Minibinder design against a Rhodobacterales Lcl C-terminal domain-containing protein

The surface covered by the binder consisted largely of loops, with a short strand and part of a helix alongside. On this face of the target, an Lcl C-terminal domain-containing protein from Rhodobacterales, leucines and aromatic rings lay among positively charged side chains. All structures and binding effects described here were computed, and none was measured.

Target sequence: MKQKTGLGRWVTGACLALGITVHAQGAAAQDNSGRMAKGPIVIDLLEGLEWMRCSVGQVWSGGACRGTVLKAPLEAADDVILRASRSSGDGWRLPTRKELTRLAEMNDAPPMINETHFPGTYRGSYWTSNRNRLLWGNHWVVNFNTGHAYARALPRQPLAFRLVRDR

Starting binder sequence: MRSYYDLSPEEFQEALRRFARAMREKGLTPETMSQMANDEELFAAVGLTKAEWNAIIEFIQDLLD

The binder had four helices and 65 residues, so any higher residue number belongs to the target. Helix 2 lay against the target loop carrying Leu134, Leu135 and Trp136, helix 3 met Arg152, and helix 4 crossed Trp140 toward Arg97 and Arg133. Each round started from the best design so far.

Round 1. M36D, in the loop between helices 2 and 3, made the modelled interaction much weaker. The backbone of Met36 had hydrogen-bonded to the target's Arg152, whereas the variant could not be placed reliably on the target. A short, charged side chain may have disturbed the loop that presented this backbone.

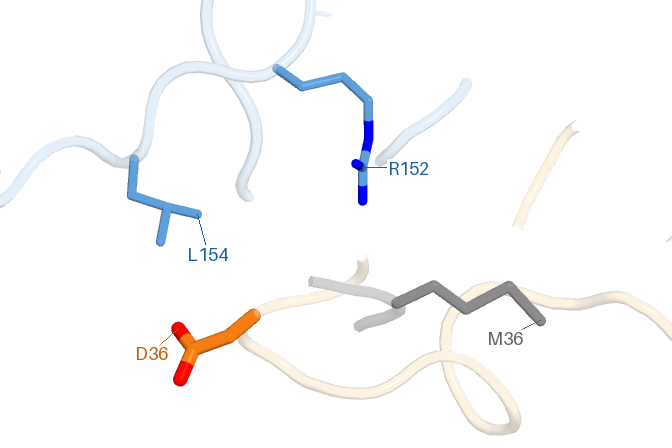
M36D laid onto the earlier pose, with the old side chain in gray, the new one in orange, and target residues Arg152 and Leu154 in blue. In every panel, a dashed line is a polar contact in that particular model; the description keeps to bonds found in a majority of the models.

Round 2. With W53F in helix 4, the modelled interaction got stronger. Trp53 had rested against the target's Leu135, and Phe53 kept that contact while also reaching Arg152. The smaller ring probably fitted better between the two. Nearby, Lys50 and Asn54 met Tyr150, and Asn54 hydrogen-bonded to the Ala151 backbone, although some contacts elsewhere were lost. W53F was carried forward.

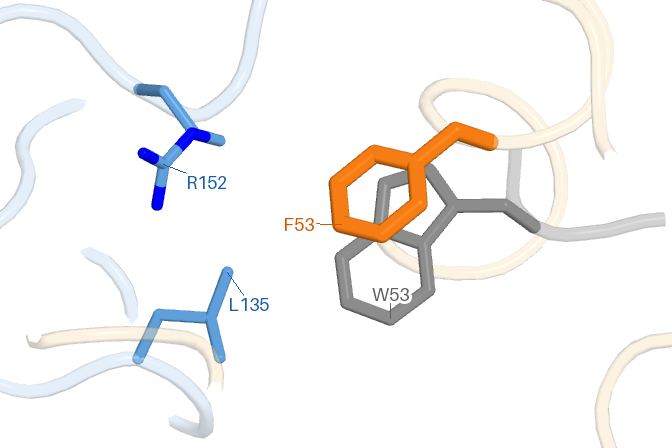
W53F beside target residues Leu135 and Arg152.

Round 3. N54D, also in helix 4, left the modelled interaction about the same and was not kept. Asp54 gave up the contact with Tyr150 and the hydrogen bond to the target's Ala151 backbone. Gains elsewhere, including Phe19 against Leu134 and Pro30 against Trp136, may have compensated.

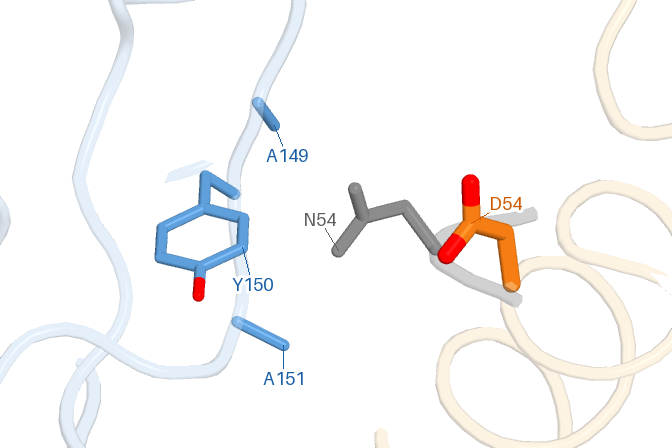
N54D with target residues Ala149, Tyr150 and Ala151.

Round 4. M33Y in helix 2, combined with E58G and I60V in helix 4, weakened the modelled interaction greatly. Tyr33 still touched Leu135 but lost the backbone hydrogen bond to Arg152. Gly58 could not replace the glutamate's salt bridge to Arg97 and only grazed Trp140, while Val60 lost hold of Leu134. The binder also shifted on the target, and no single replacement could be blamed.

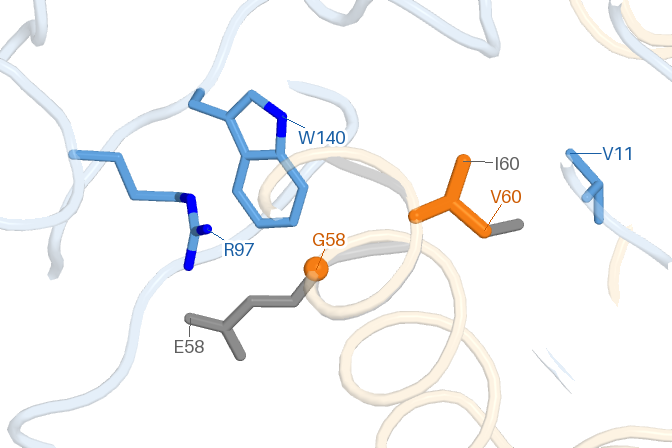
E58G and I60V, with the old binder laid onto the new pose, near target residues Val11, Arg97 and Trp140.

Round 5. The replacement N54I gave a weaker modelled interaction. Like aspartate, isoleucine lost the contacts with the target's Tyr150 and Ala151, but this time Leu42 also came away from Arg152. Since aspartate had been tolerated, the cost may have come from placing a branched, nonpolar side chain at a site better suited to a polar one.

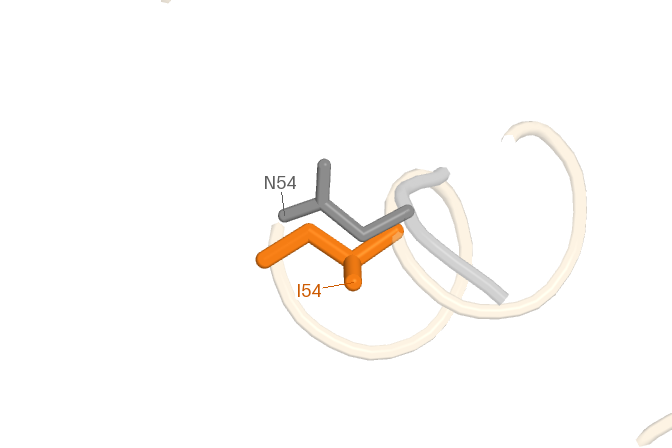
N54I, with the old binder laid onto the new pose.

Round 6. After D39A in helix 3, the modelled interaction was far weaker. Asp39 had formed a salt bridge with the target's Arg152, and without it no dependable binding arrangement emerged. This suggested that the charge pair helped to anchor the binder.

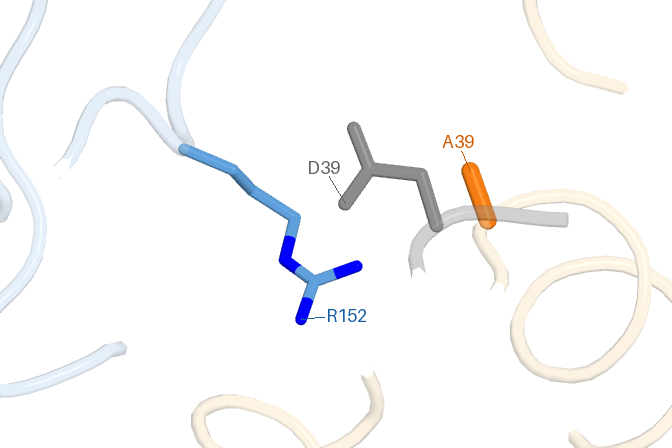
D39A beside target residue Arg152.

Round 7. Y5H near the N-terminus, together with K50E and I57M in helix 4, strengthened the modelled interaction. Ile57 had touched the target's Trp140 and Ala151; the longer, flexible Met57 reached Leu134 and Leu135 as well. His5 lost the tyrosine's contact with His148, Glu50 only brushed Tyr150, and Asn54 let go of Tyr150 and Ala151. Fuller coverage of the hydrophobic patch by methionine was a plausible explanation, but no variant tested it alone. All three replacements joined W53F in the best design so far.

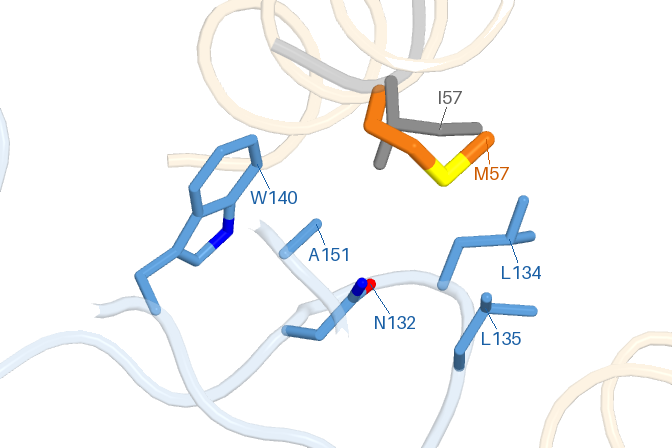
I57M among target residues Asn132, Leu134, Leu135, Trp140 and Ala151.

Round 8. R2V, in the N-terminal loop, made no appreciable difference to the modelled interaction and was set aside. Arg2 had lacked a consistent partner on the target. Val2 settled against His148 as the binder's Tyr4 left it, apparently trading one contact for another.

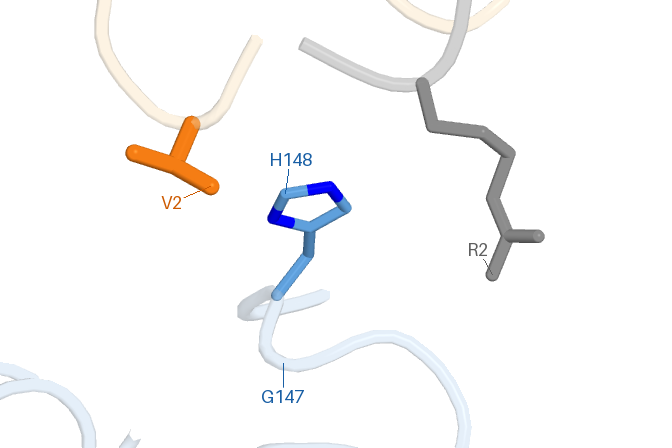
R2V, with the old binder laid onto the new pose, near target residues Gly147 and His148.

Round 9. Q61M in helix 4 weakened the modelled interaction sharply. Gln61 had hydrogen-bonded to Trp140 and to the target backbone at Arg131 and Arg133. Met61 lay against Leu134 and Trp140 but made none of those bonds. It probably took up similar space beside polar backbone groups without satisfying them.

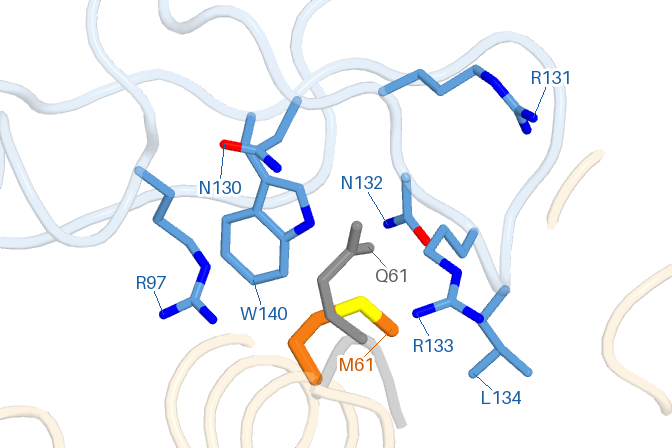
Q61M with target residues Arg97, Asn130 through Leu134, and Trp140.

Round 10. With M36Q, the modelled interaction held steady, and methionine was retained. Gln36 made the same backbone hydrogen bond to the target's Arg152. Taken with round 1, this suggested that a long, neutral side chain could support the loop where aspartate could not.

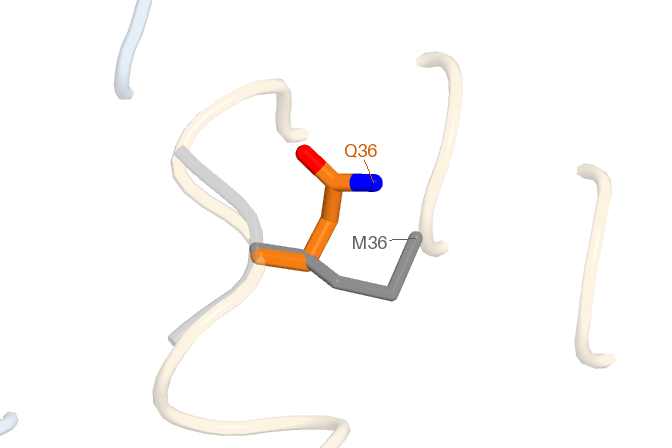
M36Q, with the old binder laid onto the new pose.

Round 11. M33Y, E58Q and the C-terminal replacement D65E together produced a much weaker modelled interaction. Tyr33 preserved the methionine's contacts. Gln58 exchanged the salt bridge to Arg97 for a hydrogen bond, and Glu65 bonded to Asn130 in place of the aspartate's salt bridge to Arg133. Lost charge pairing may have been responsible, although the bulkier Tyr33, shared with round 4, could not be excluded.

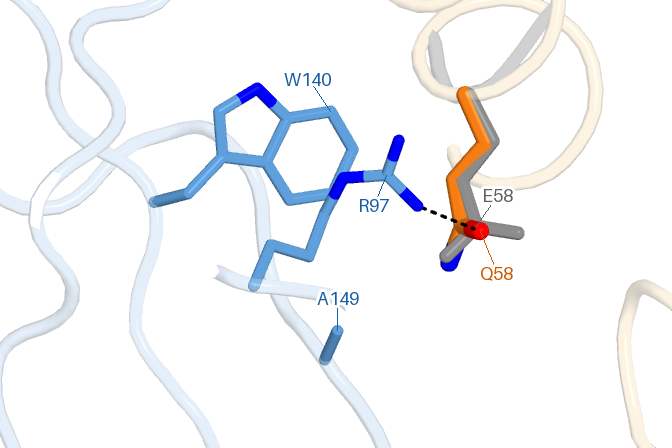
E58Q, with the old binder laid onto the new pose, near target residues Arg97, Trp140 and Ala149.

Round 12. D39Y left the modelled interaction far weaker. The tyrosine leaned against the target's Arg152, but the salt bridge was gone. Neither a small nor a large neutral residue had substituted for Asp39, which pointed to its negative charge as the useful feature.

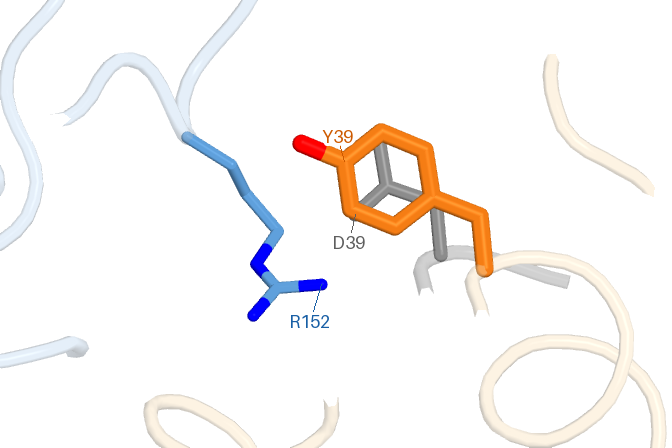
D39Y beside target residue Arg152.

Round 13. With F53D, the modelled interaction became much weaker. Asp53 formed a salt bridge with Arg152 where the ring had rested, but the hydrogen bonds from Met36 to Arg152 and from Ser34 to Trp136 disappeared. The target's arginine already had Asp39 as a partner, and a second carboxylate seemed a poor exchange for nonpolar packing and those bonds.

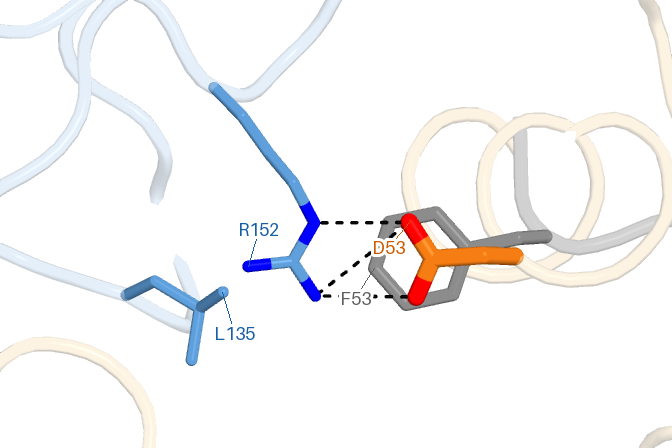
F53D with target residues Leu135 and Arg152.

Round 14. R2E left the modelled interaction essentially unchanged and was not adopted. Glu2 gained a hydrogen bond from its backbone to the target's His148. Positive, nonpolar and negative residues had now fared alike here, so this side chain appeared to matter little.

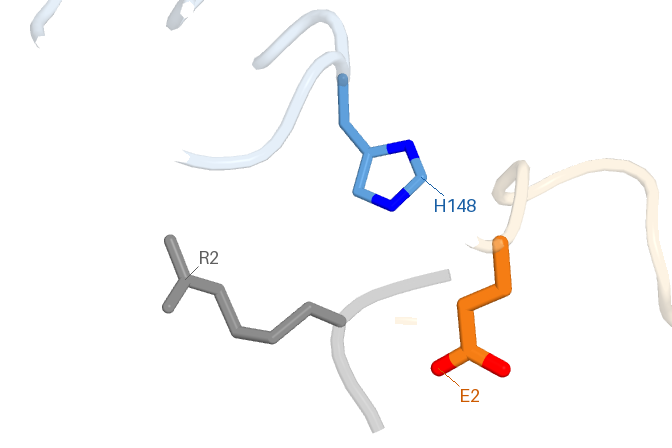
R2E, with the old binder laid onto the new pose, near target residue His148.

Round 15. F53Y greatly weakened the modelled interaction. Tyr53 lay against the target's Arg152 just as Phe53 had, so the contacts did not explain the result. Given that tryptophan and aspartate had also done worse than phenylalanine, the site may have had little tolerance for added bulk or polarity.

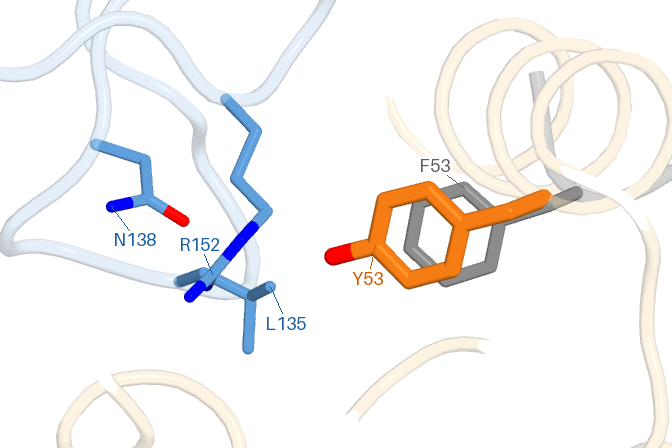
F53Y with target residues Leu135, Asn138 and Arg152.

Round 16. After F19L in helix 1, the modelled interaction was about as strong as before, and Phe19 stayed. Leu19 no longer reached the target's Leu134, while Phe53 regained Leu135 and the Ser34 backbone bonded to Asn138. The helix 1 contact seemed dispensable, or else these gains offset its loss.

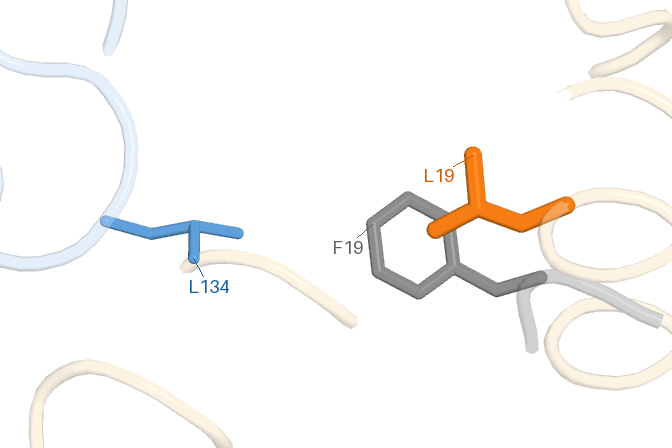
F19L beside target residue Leu134.

Round 17. Q61L made the modelled interaction weaker. Leu61 touched the target's Arg97, Asn130, Arg133 and Trp140, but could not supply the glutamine's hydrogen bonds. As with methionine, nonpolar bulk appeared ill suited to this largely polar spot.

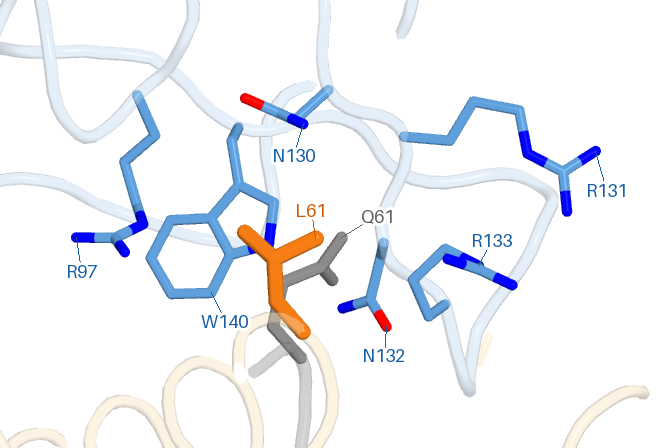
Q61L with target residues Arg97, Asn130 through Arg133, and Trp140.

Round 18. Q61A gave a stronger modelled interaction and was kept. Ala61 touched only Trp140; the glutamine's hydrogen bonds were lost, as was the salt bridge from Asp65 to Arg133. At the binder's other end, His5 met Tyr150 and hydrogen-bonded to the Ala149 backbone, and Asp6 bonded to His148. A small side chain may have let the binder settle more favorably. On that reading, glutamine had partly paid for its bulk with hydrogen bonds, whereas methionine and leucine had not.

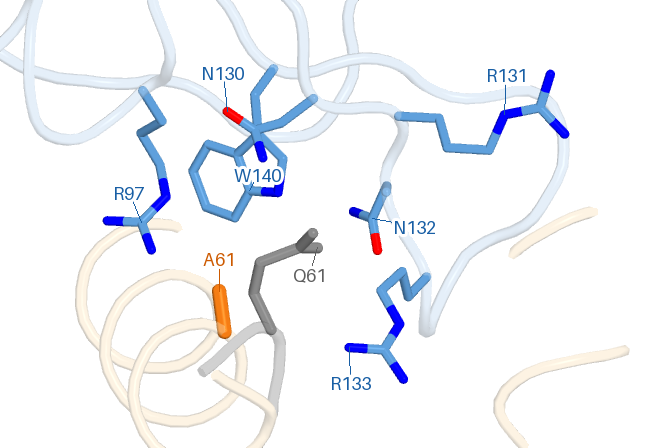
Q61A with target residues Arg97, Asn130 through Arg133, and Trp140.

The best design overall came from round 18 and carried Y5H, K50E, W53F, I57M and Q61A. Its modelled interaction was much stronger than that of the starting binder, and its interface was predicted with confidence.

Final binder sequence: MRSYHDLSPEEFQEALRRFARAMREKGLTPETMSQMANDEELFAAVGLTEAEFNAIMEFIADLLD

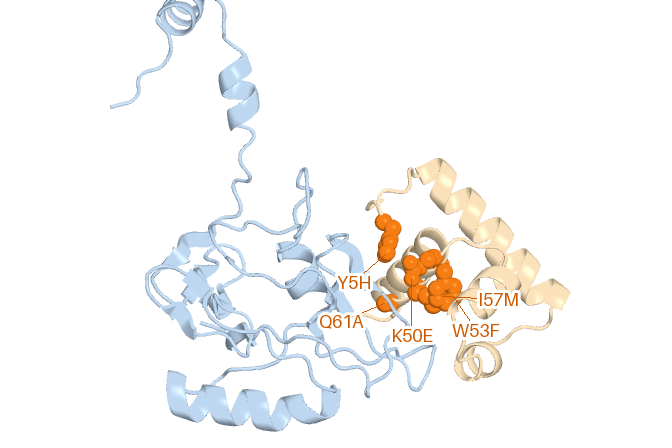
The whole final complex, with the target in pale blue, the binder in pale orange, and side chains that differ from the start as orange spheres.

The predictions favored a binder that surrounded the target's Arg152 with a carboxylate at position 39, nonpolar packing from Leu42 and Phe53, and backbone hydrogen bonds from positions 33 and 36. Over the target's hydrophobic patch, Met57 spanned Leu134, Leu135, Trp140 and Ala151, supported by Pro30, Met33, Ser34 and Ile60. The acidic Glu58, Asp62 and Asp65 paired with the target's Arg97 and Lys98. Positions 33, 57, 58, 60 and 65 were changed only in combinations, so their individual preferences remained less certain. At position 61, facing Trp140, alanine did best and glutamine came next, while positions 2 and 19 tolerated the replacements tried.

The predictions argued against neutral residues at binder position 39, aspartate at 36, isoleucine at 54, a larger or more polar residue than phenylalanine at 53, and large nonpolar side chains at 61. Overall, they favored acidic partners for the target's basic residues, placed around nonpolar side chains sized to fit its leucines and Trp140.